# Fitting a minibinder to a carrier domain from Dietzia timorensis

The surface covered by this 66-residue minibinder belongs to a carrier domain-containing protein from Dietzia timorensis. It is largely helical, with nonpolar side chains lying among charged and polar ones, and it extends onto neighboring loops.

Target sequence: MTDAAQARKRALDVVEAMAPNPPVGGLQPELRLIDDLGFDSLRLVELTMALEDALELDPIPQARLAGVMTVDAVQDLAAEMKGSGS

Starting binder sequence: SKDEAEYVLFMADNLPTLKKAAEERAKSIGDPKYGKRLLKKVKDVEAFLPIGLEAVKRAAAAGLLN

Folding the sequences together gives this model.
């Protein structure tokens, strides 16, 4: 499994574990963190910390986090942060 | 983009709530390293928001949010 593919899987696991309103049938890529999964402002910050830990990343810049509002956007961020060094 | 605007506007509206919740979380969790890290993240969000809000304002004026 590539670093990017592994990063996407780990990111999905983190989002699933932290979502206050987990969906029936599992996470789908288009689900929105706030409106569909129930994240609030504190949960979004804690999600960032959990992603950094799970992926062993340095702190993620706020500019990169802006716009990460769907399940697939979190996975894309994870892949970018881990897979860019391939 | 619309999602960048969503993030920035949501976090700006919720900044006072976020600060309060993070302080309470940091005190209650019993892990001082986690608490300090959490509060640092909140300060980073606060520092970013003026930049993000200006970017949202410029994008709205250019018609890029619809």
């Amino acid at each position: 499994m590539t670093d990017a593919a592994q990063a996407r899987k780990r990111a999905l696991d983190v989002v699933e574990a932290m979502a206050p309103n987990p969906p029936v049938g599992g996470l789908q890529p288009e689900l929105r963190l706030i409106d569909d999964l129930g994240f609030d402002s504190l949960r979004l910050v804690e999600l960032t910390m959990a992603l950094e830990d799970a992926l062993e990343l340095d702190p993620i810049p706020q500019a990169r986090l802006a716009g990460v509002m769907t399940v697939d956007a979190v996975q894309d961020l994870a892949a970018e942060m881990k897979g860019s060094g391939s | 983009s619309k999602d960048e605007a969503e993030y920035v506007l949501f976090m700006a509206d919720n900044l006072p709530t976020l600060k309060k919740a993070a302080e309470e979380r940091a005190k209650s969790i019993g892990d001082p390293k986690y608490g300090k890290r959490l509060l640092k993240k909140v300060k980073d969000v606060e520092a970013f928001l003026p930049i993000g809000l200006e970017a949202v304002k410029r994008a709205a004026a250019a018609g890029l949010l619809n």

The binder's first helix runs from the target's Arg32 and Met69 past Ser41 and Leu42. Its second helix crosses the target's Met49 and Val45 and reaches Gln62 and Ala66. All structures and effects on binding here come from computation, not experiment.

Each trial makes one or more swaps in the baseline, the best binder so far.

## Trial 1: Position 38

With leucine 38 changed to aspartate, predicted affinity decreases relative to the baseline. Leu38, on the second helix, rests against the target's Leu42, Val45 and Met49. Aspartate keeps only Met49 and brings its negative charge close to the target's Glu46. Lost nonpolar contact and charge repulsion probably both contribute, and leucine stays.

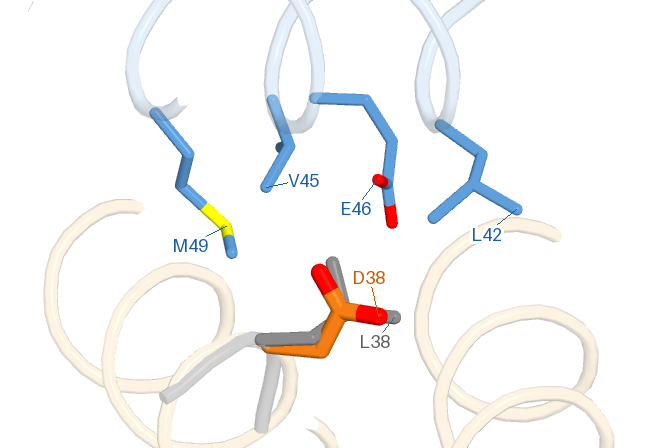
Leucine 38 to aspartate, with the old side chain in gray, the new one in orange, and the target's Leu42, Val45, Glu46 and Met49 in blue. Throughout, dashed lines are the polar contacts of just the one model drawn; the text follows the consensus of the predictions, so the two can differ.

## Trial 2: Positions 10 and 25

Phenylalanine 10 to tryptophan and arginine 25 to glutamine, modelled against the target, give essentially no change in affinity. Both sit on the first helix. The larger ring covers the same target residues as Phe10: Ile34, Asp40, Ser41 and Leu44. Glutamine replaces a salt bridge to the target's Glu46 with a hydrogen bond. Each position keeps its partners, which may explain the tie, and the baseline stands.

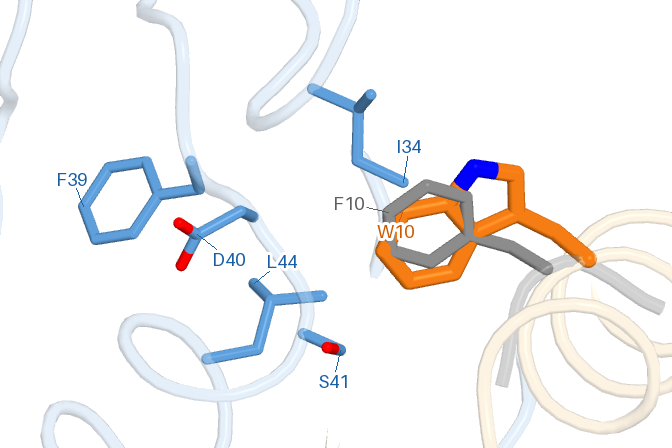
Phenylalanine 10 to tryptophan, beside the target's Ile34, Asp40, Ser41 and Leu44.

## Trial 3: Positions 10 and 44

Swapping phenylalanine 10 to glutamate and aspartate 44 to glutamate is expected to leave an about equally good binder. Of the ring's target partners, Glu10 retains only Ile34, while position 44, on the second helix, still just grazes the target's Gln62. Meanwhile, binder Met11 reaches target Leu44, and binder Val45 meets target Gln62. These gains may offset the missing ring. Neither swap is kept.

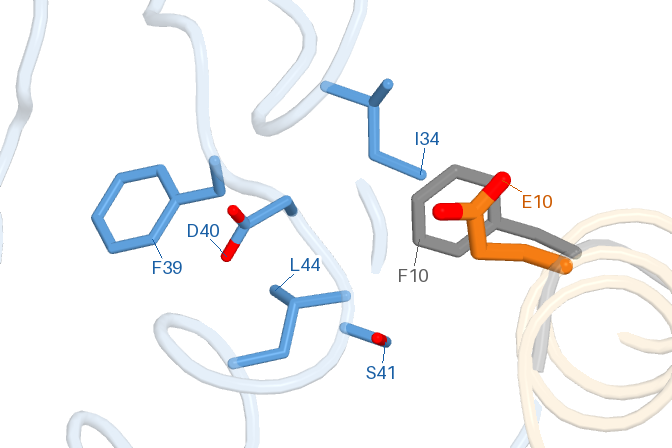
Phenylalanine 10 to glutamate, with the target's Ile34, Asp40, Ser41 and Leu44.

## Trial 4: Position 44

Relative to the baseline, aspartate 44 to asparagine does not appreciably alter the predicted association. Acid and amide alike only brush the target's Gln62, so the charge here seems to matter little. Aspartate remains.

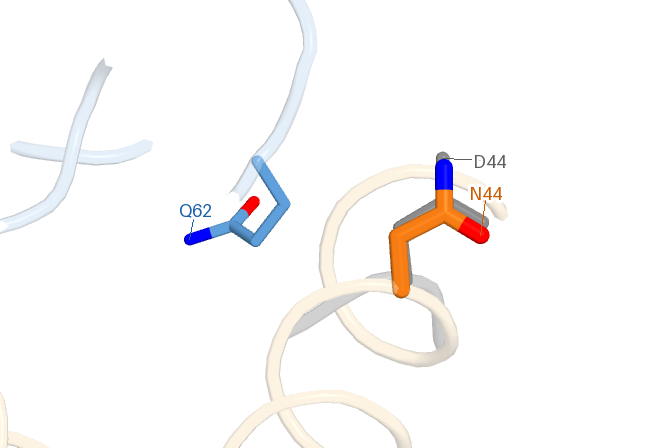
Aspartate 44 to asparagine, near the target's Gln62.

## Trial 5: Positions 34, 41 and 48

With tyrosine 34 changed to lysine, lysine 41 to phenylalanine and phenylalanine 48 to methionine, computed affinity decreases. All lie along the second helix. Tyr34 hydrogen-bonds to the target's Glu46 and leans on its Met49, whereas lysine scarcely reaches Met49. Phe41 finds the target's Thr48 and Leu65 but gives up Met49 and a salt bridge to Glu52. Met48 keeps the target's Gln62 while losing Ala63 and Ala66. Any of these losses could be responsible, and all three swaps are discarded.

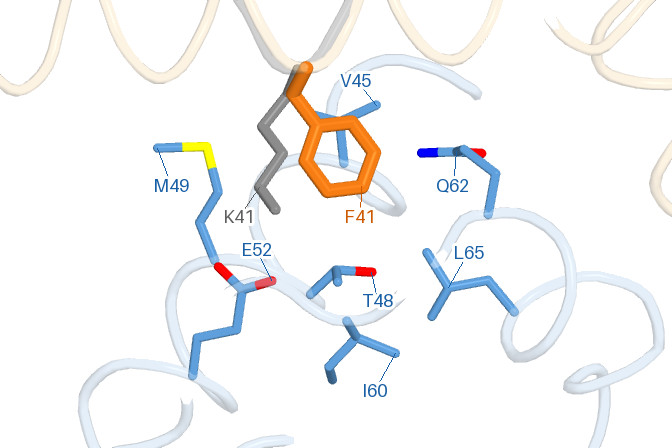
Lysine 41 to phenylalanine, among the target's Val45, Thr48, Met49, Glu52 and Leu65.

## Trial 6: Positions 6, 11 and 21

Glutamate 6 to histidine, methionine 11 to isoleucine and alanine 21 to lysine, modelled together, give about the same affinity. His6 loses a salt bridge to the target's Arg32 but also removes a negative charge near its Asp35. Further along the first helix, Ile11 loses contact with the target's Ser41, while Lys21 gains a salt bridge to its Asp40. Gains and losses plausibly cancel, and the baseline is unchanged.

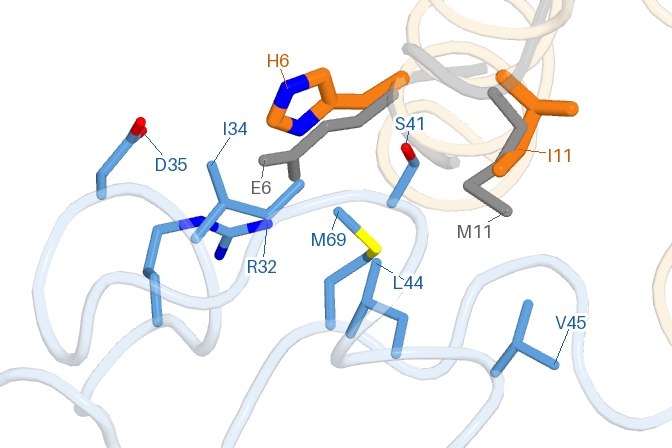
Glutamate 6 to histidine and methionine 11 to isoleucine, with the target's Arg32, Asp35, Ser41 and Met69.

## Trial 7: Position 18

Swapping leucine 18 to histidine is predicted to leave a far weaker binder. From the first helix, both side chains touch the target's Ser41, Leu42 and Val45, so the contacts alone do not explain the drop. A likely cause is chemical fit: a flat, polar ring suits the target's leucine and valine less well than a branched hydrocarbon does. Leu18 is retained.

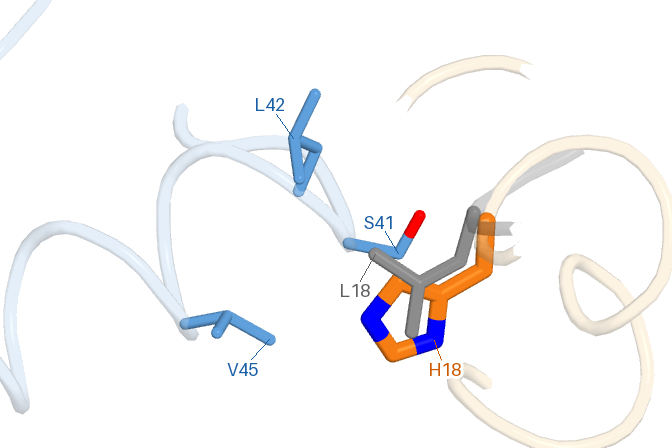
Leucine 18 to histidine, against the target's Ser41, Leu42 and Val45.

## Trial 8: Positions 38 and 44

Relative to the baseline, leucine 38 to asparagine with aspartate 44 to glutamine weakens the modelled association. Asn38 gains a hydrogen bond to the target's Glu46 but lets go of its Leu42 and Val45. Position 44 still only skims the target's Gln62, making position 38 the likelier cause. Since asparagine is neutral, lost nonpolar contact appears costly even without charge repulsion. Both swaps are dropped.

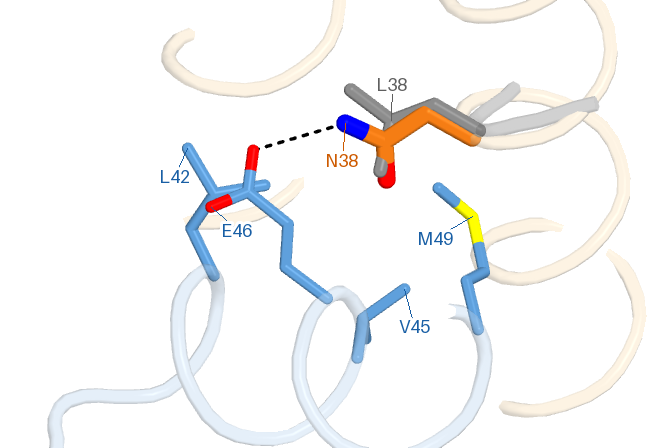
Leucine 38 to asparagine, with the target's Leu42, Val45, Glu46 and Met49.

## Trial 9: Position 64

With leucine 64 changed to aspartate, predicted affinity increases. This residue sits in a loop near the binder's C-terminus, and neither side chain makes lasting contact with the target. The contacts therefore offer no explanation, though an indirect effect on the binder's own structure is possible. Asp64 joins the baseline.

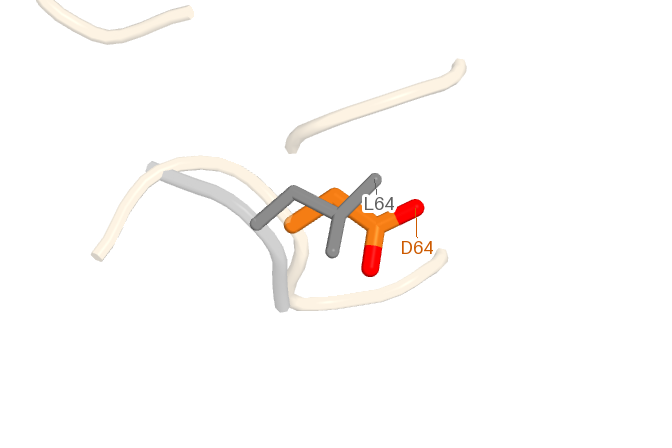
Leucine 64 to aspartate, with no target residue close enough to draw.

## Trial 10: Positions 34 and 48

Tyrosine 34 to lysine and phenylalanine 48 to leucine, modelled against the target, give a loss in affinity. Lys34 touches the target's Met49 but lacks the hydrogen bond to its Glu46. Leu48, like methionine earlier, reaches the target's Gln62 but not Ala63 or Ala66. The binder's Lys41 is intact this time, which suggests that at least one of the two rings matters. Both rings stay.

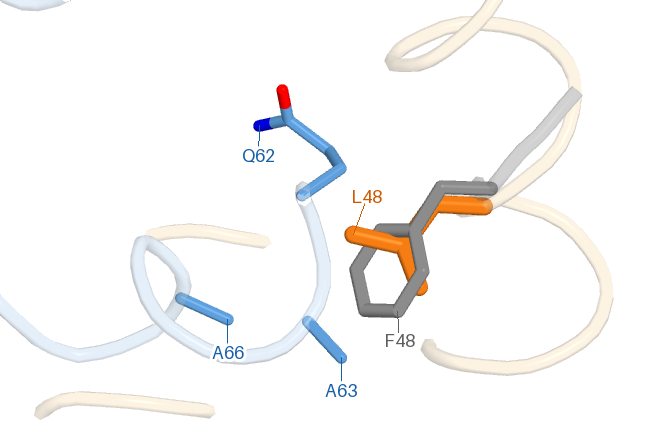
Phenylalanine 48 to leucine, beside the target's Gln62, Ala63 and Ala66.

## Trial 11: Position 29

Swapping isoleucine 29 to threonine is expected to leave binding about as strong as before. Neither residue engages the target consistently from this loop between the first two helices, so the added polarity probably has little to act on. Isoleucine remains.

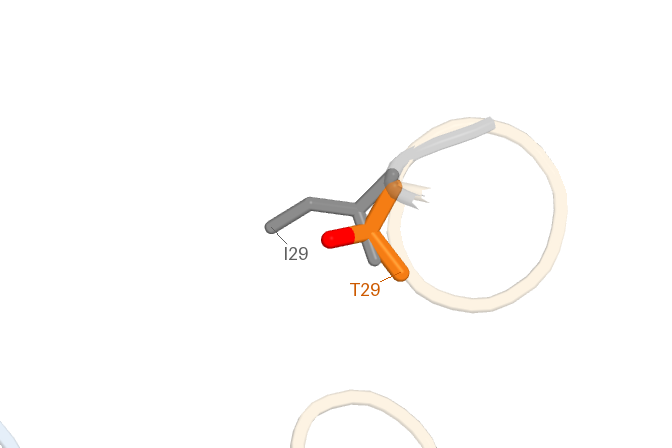
Isoleucine 29 to threonine, with no target residue near enough to show.

## Trial 12: Positions 6, 25 and 45

Relative to the baseline, glutamate 6 to alanine, arginine 25 to lysine and valine 45 to leucine strengthen the predicted association. Ala6 gives up the salt bridge to the target's Arg32 and most contact with Met69, but removes the like charge near Asp35. Lys25 preserves the salt bridge to the target's Glu46 while leaving its Leu42.

On the second helix, the longer Leu45 settles against the target's Gln62, which valine hardly reached. The binder's Tyr7 also exchanges its hydrogen bond to that glutamine for contact with the target's Leu65. Closer packing and reduced repulsion may both help, but no swap can be credited alone. All three enter the baseline.

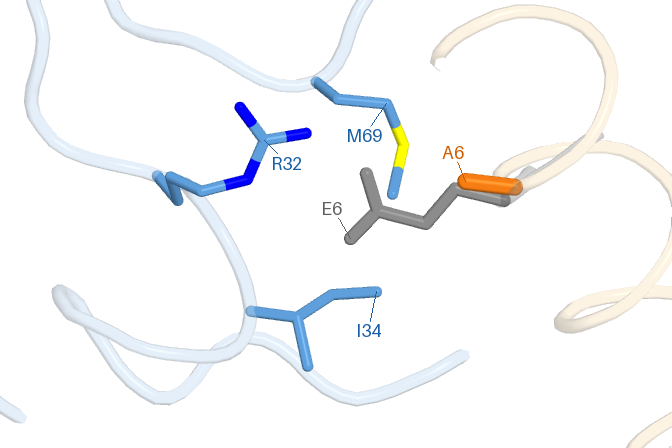
Glutamate 6 to alanine, near the target's Arg32, Ile34 and Met69.

## Trial 13: Positions 7, 10 and 21

With tyrosine 7 changed to valine, phenylalanine 10 to valine and alanine 21 to isoleucine, computed affinity decreases sharply. Val7 keeps the target's Met69 but loses Leu65 and Ala66, and Val10 has no stable partner on the target. Ile21 touches the target's Leu42, as alanine did. Removing two rings on adjacent turns probably leaves the first helix poorly seated. The baseline stands.

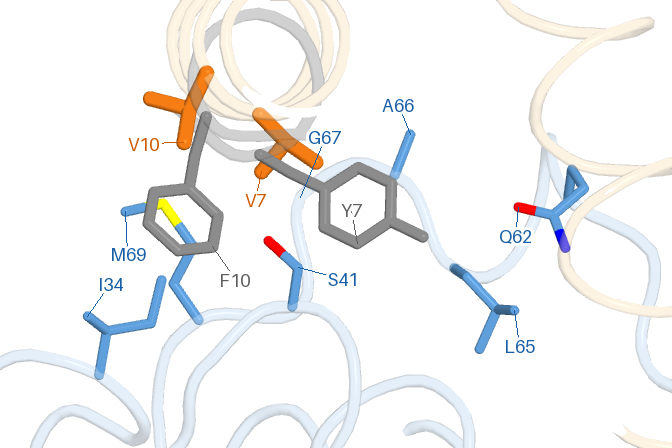
Tyrosine 7 to valine and phenylalanine 10 to valine, with the target's Ile34, Ser41, Leu65, Ala66 and Met69.

## Trial 14: Positions 10 and 22

Phenylalanine 10 to alanine and alanine 22 to leucine, modelled together, give a large loss in affinity. Ala10 vacates the ring's patch, only grazing the target's Ile34. Leu22, also on the first helix, gains the target's Leu42 and Val45, but the binder's Ala21 and Leu38 lose Leu42, which hints at crowding. Because glutamate was tolerated at position 10 in trial 3, the missing ring may not be the whole cause. Neither swap is kept.

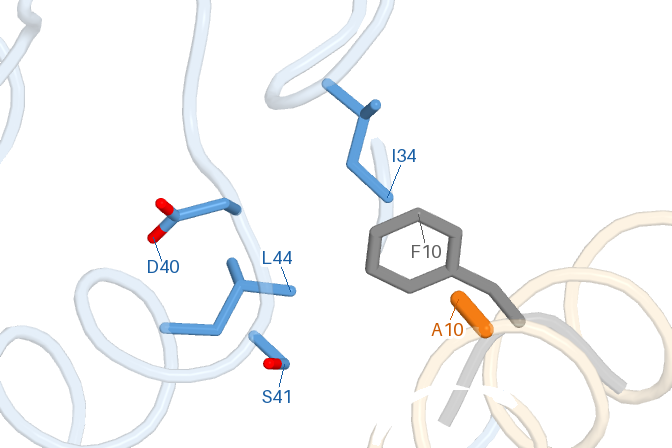
Phenylalanine 10 to alanine, with the target's Ile34, Asp40, Ser41 and Leu44.

## Trial 15: Positions 4 and 15

Swapping glutamate 4 to phenylalanine and leucine 15 to phenylalanine is predicted to leave a stronger binder. On the first helix, Phe4 keeps the target's Ala66 but loses Gly67, while position 15 has no persistent target contact before or after. The binder's Tyr7 regains its hydrogen bond to target Gln62, and Lys25 now lies against target Glu46. A nonpolar ring may suit Ala66 better, or Phe15 may adjust the binder's own packing; the contacts do not decide. Both swaps are carried forward.

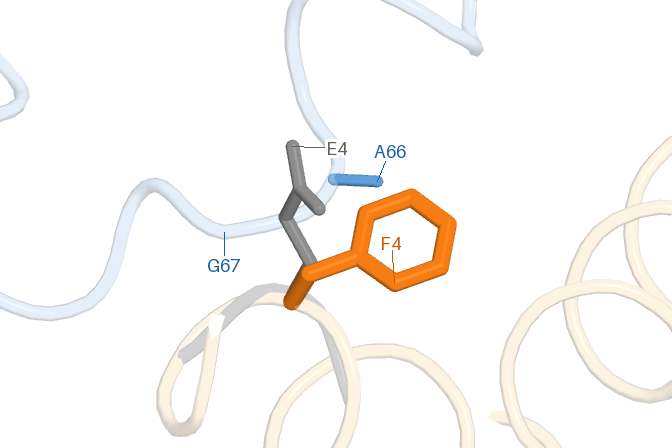
Glutamate 4 to phenylalanine, beside the target's Ala66 and Gly67.

## Trial 16: Position 37

Relative to the baseline, arginine 37 to leucine leaves the modelled association about the same. From the second helix, arginine forms salt bridges with the target's Glu52 and Asp53 and a hydrogen bond to the backbone of its Met49. Leucine retains only the packing against Met49. The polar bonds may yield little net benefit because water competes for them. Arginine stays.

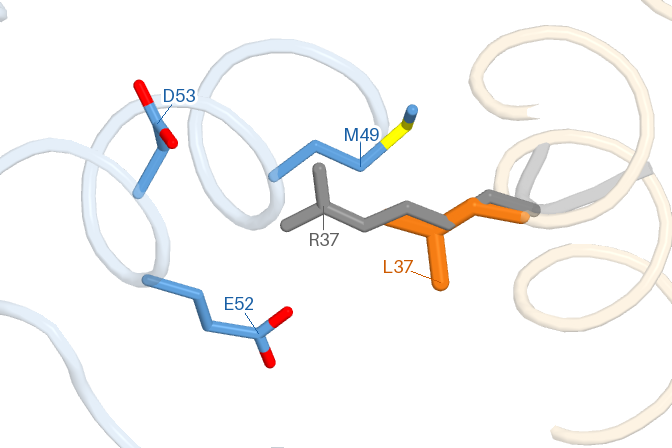
Arginine 37 to leucine, with the target's Met49, Glu52 and Asp53.

## What the target wants from a binder

The best design is the baseline set in trial 15, carrying Phe4, Ala6, Phe15, Lys25, Leu45 and Asp64. It is predicted to bind far better than the starting design, and its interface is modelled with confidence.

Final binder sequence: SKDFAAYVLFMADNFPTLKKAAEEKAKSIGDPKYGKRLLKKVKDLEAFLPIGLEAVKRAAAAGDLN

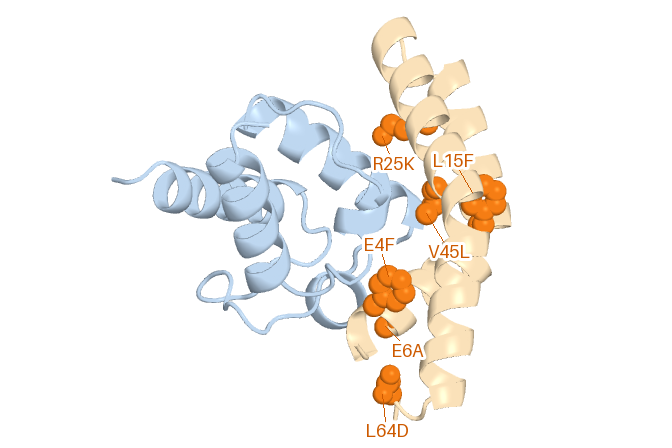
The final complex, with the target in pale blue, the binder in pale orange, and side chains that differ from the start as orange spheres.

The predictions most clearly favor leucine at binder positions 18 and 38, covering the target's nonpolar ridge of Leu42, Val45 and Met49. Combined swaps also support surrounding rings: Tyr7 over the target's Leu65, Ala66 and Met69, Tyr34 at its Glu46, and Phe48 across its Gln62, Ala63 and Ala66. Binder position 10 appears to accept phenylalanine, tryptophan or even glutamate, so reach may matter more there than aromatic character.

Around this core, the binder's Asp3, Lys25 and Lys41 pair with the target's Arg32, Glu46 and Glu52, respectively, although salt bridges from binder positions 6, 25 and 37 seem dispensable. The predictions favor avoiding polar side chains at binder positions 18 and 38, replacing the rings at 34 and 48 together, and combinations that put short side chains at 7 or 10.